Substitutions in a minibinder against a VOC family protein

The binder covered a surface of strands and neighbouring loops on its target, a VOC family protein from Actinomycetes. Every structure and binding outcome here was computed, and none was measured.

Target sequence: MTLHDSKAFSGFAVKDLAAAKEFYGGLLGLRITDDGPLATLHLGGGRELLCYEQPTSTAASYTILNFPVADVDATVRELTDKGLRFERYAGMPQDEYGVMHDNGPTIAWFTDPSGNVLSIIATD

Starting binder: SSINYFNILTGMTKKQFKDFMKYLKKEIKKKNEKIPDKLLKEIEDAYFTMGKEELFYLLASMSPMHFFIFFKHFRKFVLENKEVFKELLKQN

Residues belong to the binder unless marked as the target's. Each candidate was built on the baseline, the best design up to that point.

1. The first candidate was S2Y/Y47W/F68Y. S2 and Y47 had no steady contacts, while F68 in helix 5 lay against target G91, M92, P93, M100 and N103. Per the model, these substitutions probably did not alter affinity, and the baseline stayed. Y2 reached target H101 and D102, and Y68 traded its N103 contacts for a hydrogen bond to the target G91 backbone. The new contacts brought no evident net gain.

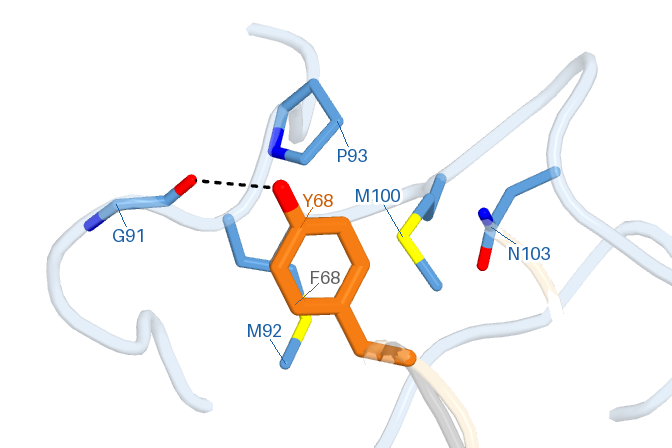
F68Y beside target G91, M92, P93, M100 and N103, with the old side chain gray, the new one orange and target residues blue. These views use one predicted model apiece and draw its polar contacts as dashes; the description keeps to bonds found in a majority of the models.

2. In S2Y/K34E/M50E/M65P, only M65 had touched the target, grazing its Y89, A90 and M92. Predicted binding came out stronger, and this became the baseline. None of the new residues made steady contact, although Y5 gained packing on target N103. Proline may have steadied the start of helix 5, but its contribution was not isolated.

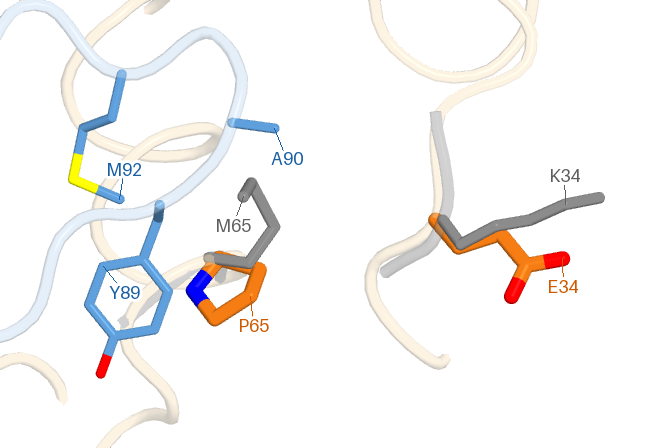
M65P and K34E, with target Y89, A90 and M92.

3. Y5W/S63L/P64V/F71T replaced Y5, which hydrogen-bonded to target D102 and, like F71, lay along the target's N103–P105 loop. S63 touched target S61, and P64 sat on target Y89, W109 and V117. Against the baseline, computed affinity fell sharply. No reliable pose emerged, plausibly because loop packing and the proline's hydrophobic fit were disturbed together.

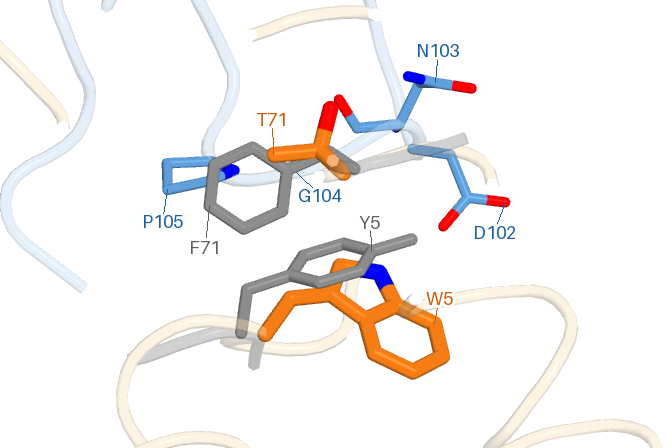
Y5W and F71T laid onto the earlier design's pose, beside target D102–P105.

4. Y5F/S63N/F67K/F71L revisited Y5, S63 and F71 and added F67, which rested on target M100, I107 and W109. The affinity prediction was a steep decline from the baseline. The model could not place the binder with confidence. Lysine would put a charge against a greasy patch, a likely cost on top of losing the Y5 hydroxyl and F71 ring.

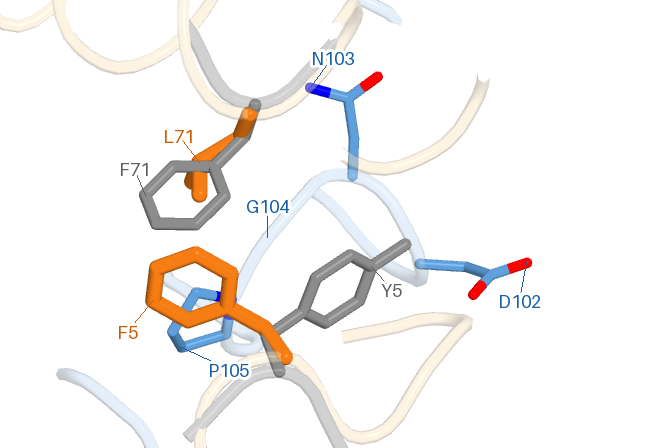
Y5F and F71L laid onto the earlier design's pose, near target D102–P105.

5. I3Q/N4H/Y5V/K72A altered Y5 and residues that lightly touched the target: I3 at its D102, N4 at its D124 and K72 at its N103. The variant's predicted affinity decreased. V5 kept only target G104, and R75 lost its salt bridge to target D102. Valine was probably too short to cover the loop, and a new backbone hydrogen bond between A72 and target N103 did not compensate.

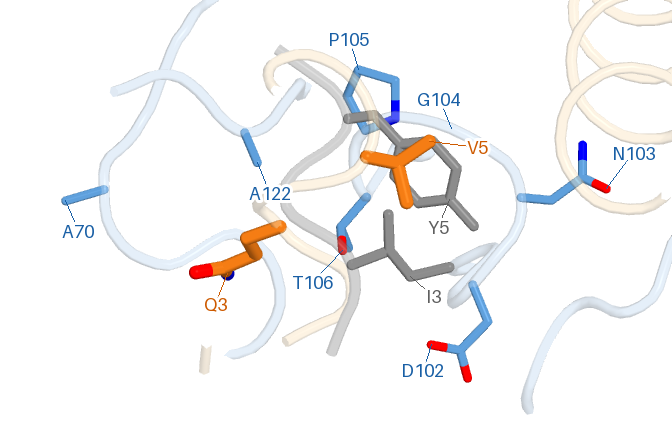
Y5V and I3Q, with target D102–T106 and A122.

6. N4D/S61R/F67V/R75F involved N4 near target D124, S61 paired backbone-to-backbone with target T63, F67 on the hydrophobic patch, and R75 salt-bridged to target D102. Compared with the baseline, it produced far looser modelled binding. Its pose was uncertain. Valine would fill less of the patch, and phenylalanine could not pair with an aspartate's charge.

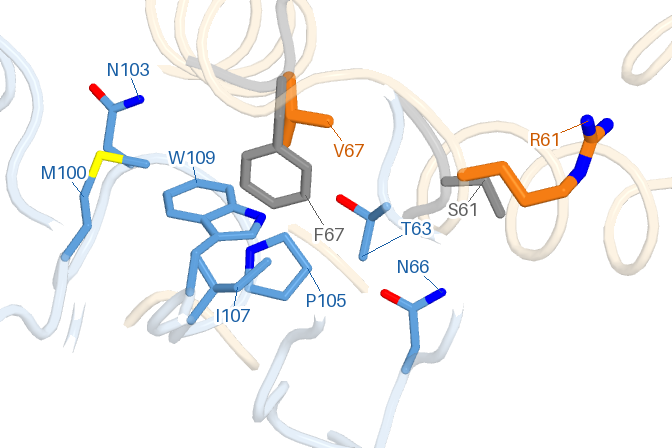
F67V and S61R laid onto the earlier design's pose, near target T63, N66, M100, I107 and W109.

7. N4H/Y5H/P64Y/F67L changed N4 and Y5 at the N-terminus along with P64 and F67, both of which touched target W109. Per the model, it probably lowered affinity greatly. No dependable arrangement was found. A bulky tyrosine may have crowded the proline's site, while leucine lacked the flat face of F67.

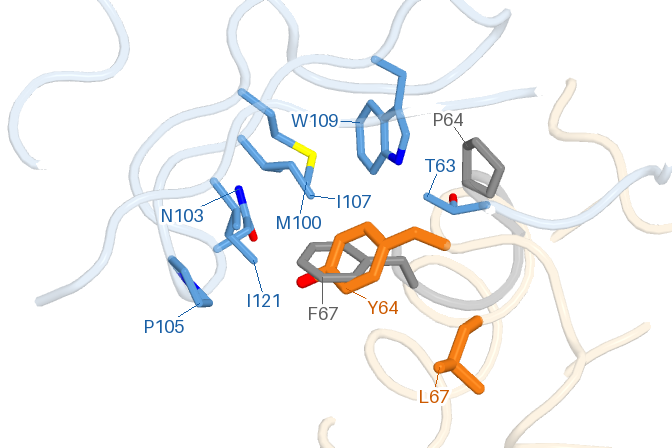
P64Y and F67L, with target T63, M100, I107 and W109.

8. N4F/F6V/F71L/R75K replaced N4 and F6 beside target D124, F71 on target N103–P105, and R75 at target D102. Binding was predicted to be much weaker than for the baseline. F4 and V6 made no steady contact, L71 kept only target G104, and K75 kept only a hydrogen bond to the target D102 backbone. Y5 also let go of that aspartate. Smaller side chains at 6 and 71 probably left the loop poorly supported.

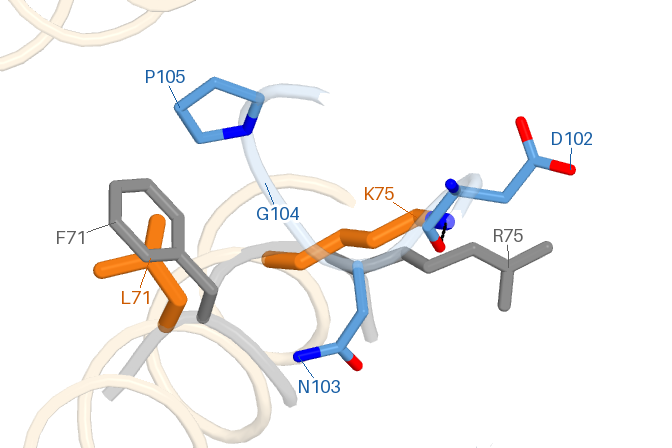
F71L and R75K beside target D102–P105.

9. Y5H/A60S/P64N/F67L changed A60, which brushed target T63, N66 and I121, together with Y5 on the loop and P64 and F67 at target W109. Relative to the baseline, expected affinity dropped heavily. There was no trustworthy pose. Polar asparagine seemed ill suited to the proline's nonpolar site, though Y5H/F67L, shared with candidate 7, could also have been responsible.

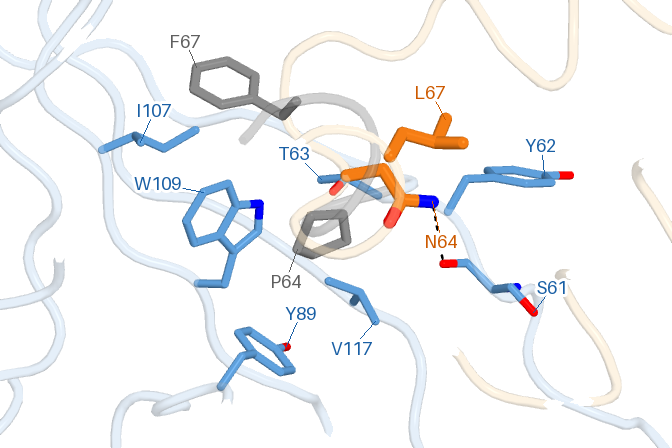
P64N and F67L, with target Y89, I107, W109 and V117.

10. In M62A/F68Y/R75K, M62 had hydrogen-bonded through its backbone to target T63, F68 had lain on target G91–P93, M100 and N103, and R75 had paired with target D102. The affinity prediction was an improvement, making this the baseline. A62 kept the hydrogen bond, which needed no long side chain, and K75 kept the salt bridge. Y68 retained most of the packing but lost the hydrogen bond to target N103. These contacts did not explain the gain.

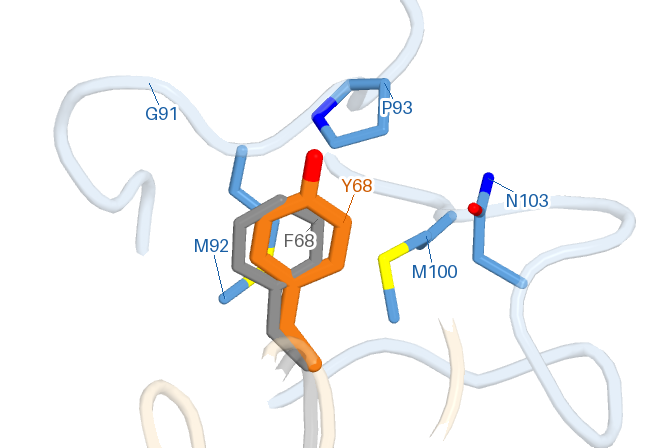
F68Y against target G91–P93, M100 and N103.

11. I3L/A62S/F67S changed I3 and A62, whose backbones bonded to target D102 and T63 respectively, and F67, which covered target M100, I107, W109 and I121. The variant's computed affinity decreased. Both backbone bonds survived, but S67 made no steady contact. The vacated hydrophobic patch was the likeliest cause.

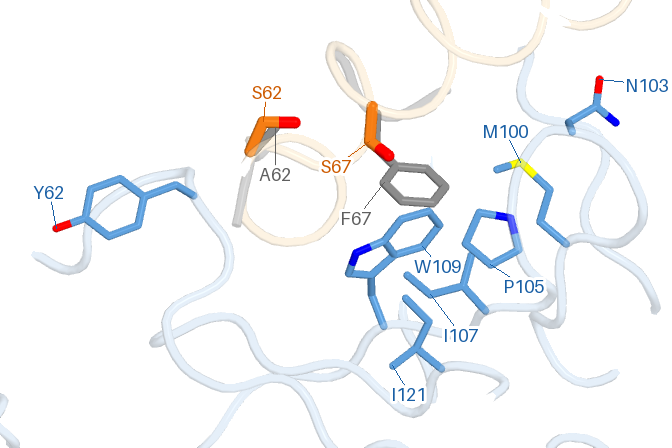
F67S and A62S, with target Y62, M100, I107, W109 and I121.

12. Y5N/Y68L/F71K replaced aromatic residues that all met target N103, with Y68 also covering target M92, P93 and M100. It produced far looser predicted binding than the baseline. The binder had no convincing placement, suggesting that smaller or flexible side chains could not stand in for these rings together.

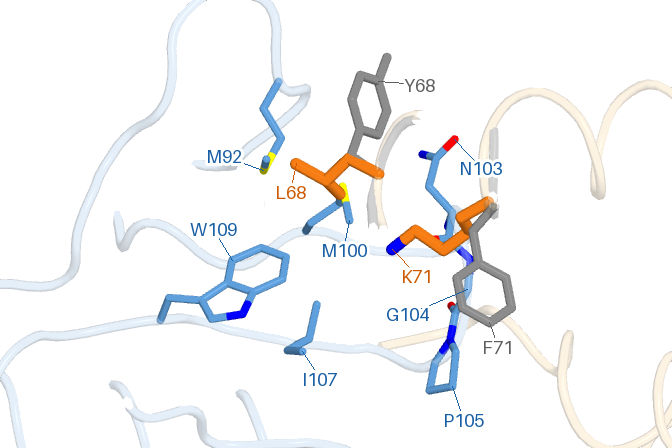
Y68L and F71K laid onto the earlier design's pose, near target M92, M100 and N103–P105.

13. Y2S/P65M/Y68F/K75R restored starting residues. Y2 now packed on target H101 and D102, P65 grazed target M92, Y68 covered target M92, P93, M100 and N103, and K75 paired with target D102. Per the model, the reversal probably lowered affinity. S2 made only faint contact, R75 formed no salt bridge, and Y5 lost its hydrogen bonds to target D102. A looser hold on the loop may have mattered, but no single reversal could be blamed.

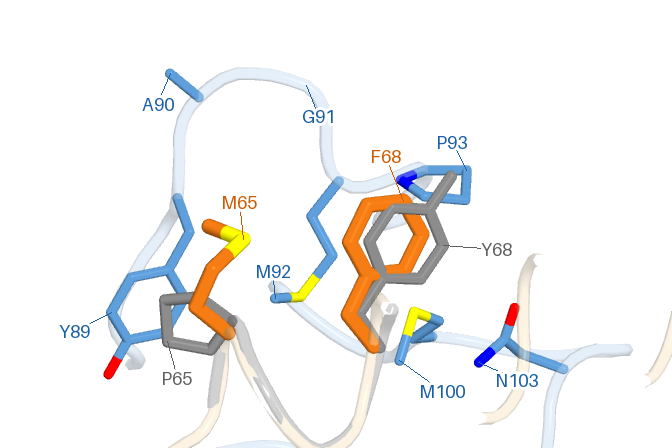
Y68F and P65M beside target Y89–P93, M100 and N103.

14. I3F/F6L/K72A/K75Q changed I3 and K75 at target D102, F6 on target P105 and D124, and K72 near target N103. Modelled binding came out much weaker than for the baseline. F3 and L6 had no steady contacts, neutral Q75 bonded only to the target D102 backbone, and Y5 lost hold of that residue. As in candidate 8, removing the F6 ring may have helped dislodge the N-terminus.

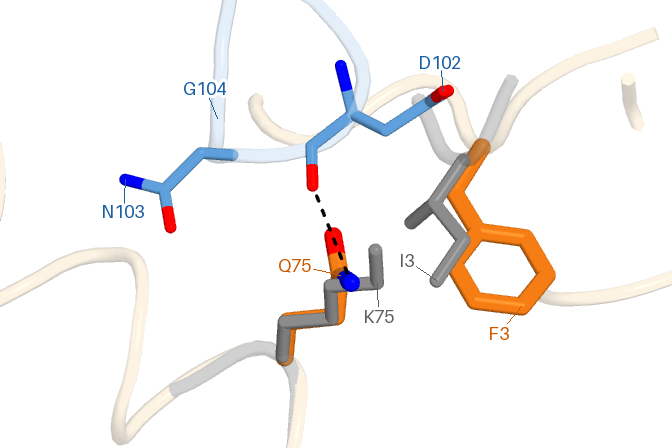
K75Q and I3F near target D102, N103 and G104.

15. K38E/F48L/F74V/L89I altered residues in helices 3, 5 and 6 that had no steady target contact. It raised predicted affinity and became the baseline. The new residues also stayed off the target. N4 and F56 gained packing on target P105, while Y5 exchanged its hydrogen bonds to target D102 for a backbone pairing with target N103. The effect was presumably indirect, perhaps through repacked helices.

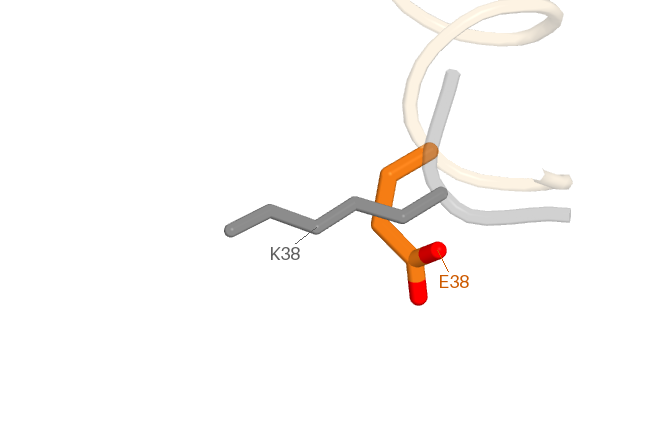
K38E, with no target residue close enough to be drawn.

16. N4M/S63L/Y68T/F71L replaced N4, now on target P105 and bonded to the target D124 backbone, and S63, which skimmed target S61 and Y62. It also removed the rings of Y68 over target M92, P93 and M100 and of F71 over target N103–P105. The affinity prediction was a large decline from the baseline. The pose was unresolved. Candidate 8 suggested that leucine at 71 would cover less of the loop.

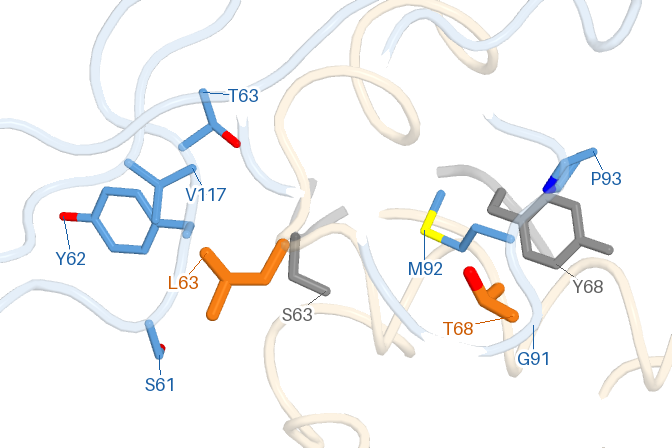
Y68T and S63L, with target S61–T63 and G91–P93.

17. Y2H/N4I/S61T changed Y2 on target H101 and D102, N4 at target P105 and D124, and S61 at target T63. The variant's expected affinity decreased. T61 kept the backbone pairing, but I4 lost contact. H2 bonded to the target T106 backbone, I3 moved toward target A122 and D124, and Y5 left target N103. This rearranged N-terminus apparently fitted less well.

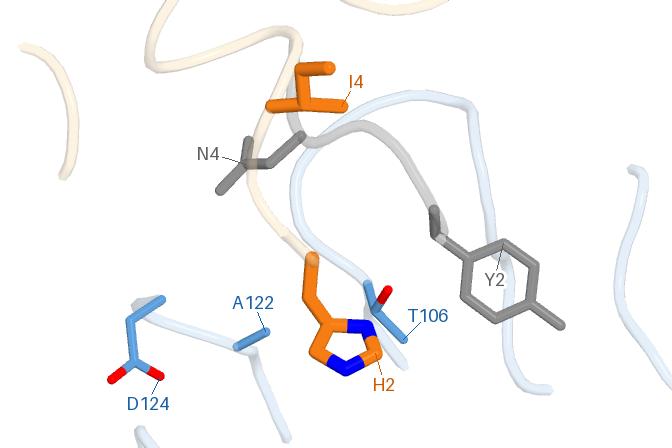
Y2H and N4I, with the old binder laid onto the new pose, near target T106, A122 and D124.

18. P64M/P65F/F67H/Y68T rebuilt the start of helix 5, which spanned the target from Y89, W109 and V117 across M92 and M100 to G104–P105 and I107. It produced looser computed binding than the baseline. M64 kept the proline's partners, F65 lay on target Y89 and M92, and T68 retained its packing but not the hydrogen bond to target N103. H67 touched only target W109, so the more polar ring probably cost hydrophobic coverage.

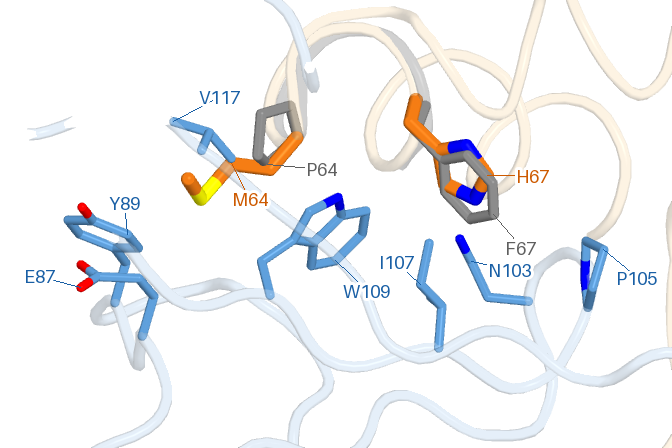
P64M and F67H, with target E87, Y89, I107, W109 and V117.

19. Y2R/I3M/A60G/S61N changed Y2 and I3 at target H101 and D102, and A60 and S61 by target T63. Per the model, it probably left affinity unchanged, and the baseline stayed. R2 formed a salt bridge with target D73 and a hydrogen bond to target H101. M3 and N61 kept their backbone bonds, and G60 gained one to target N66. Exposed polar contacts compete with water, which may explain the lack of benefit.

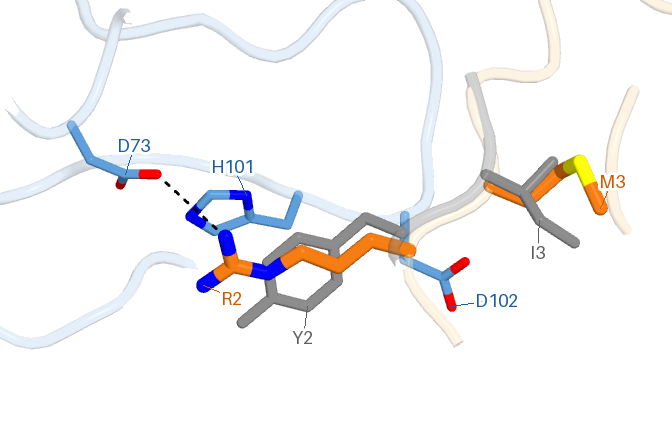
Y2R and I3M beside target D73, H101 and D102.

The best design was candidate 15, carrying S2Y/K34E/K38E/F48L/M50E/M62A/M65P/F68Y/F74V/R75K/L89I. It had a confidently modelled interface and was predicted to bind far better than the start.

Final binder: SYINYFNILTGMTKKQFKDFMKYLKKEIKKKNEEIPDELLKEIEDAYLTEGKEELFYLLASASPPHFYIFFKHVKKFVLENKEVFKELIKQN

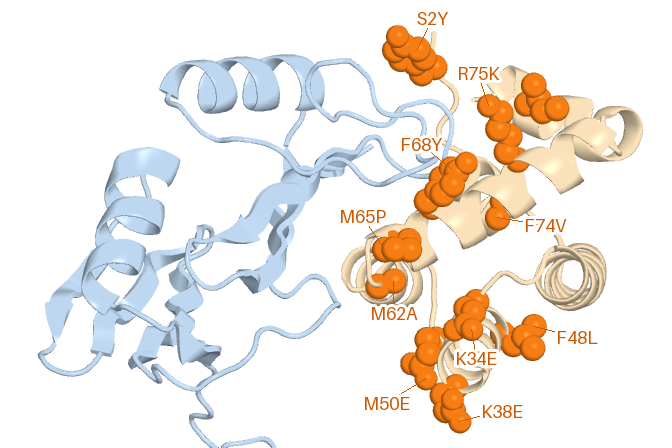
The whole final complex, with the target pale blue, the binder pale orange and side chains that differ from the start as orange spheres.

The predictions favored a hydrophobic face on helix 5: compact P64 on target Y89, W109 and V117, phenylalanine at 67 on target M100, I107 and W109, an aromatic ring at 68 over target M92 and P93, and F71 along target N103–P105. Y5 and F6 supported the same loop, with N4 hydrogen-bonded to the target D124 backbone and F56 on target P105 and I121. A basic residue at 75 suited target D102, although its salt bridge came and went. Positions 3, 61 and 62 bonded mainly through backbone and allowed some variety.

Every candidate that replaced N4, Y5, F6, P64, F67 or F71 was predicted to bind more weakly, though always with other substitutions present. The predictions therefore favored keeping these residues, avoiding small, polar or charged replacements for the rings, and seeking gains in conservative changes or at positions off the interface.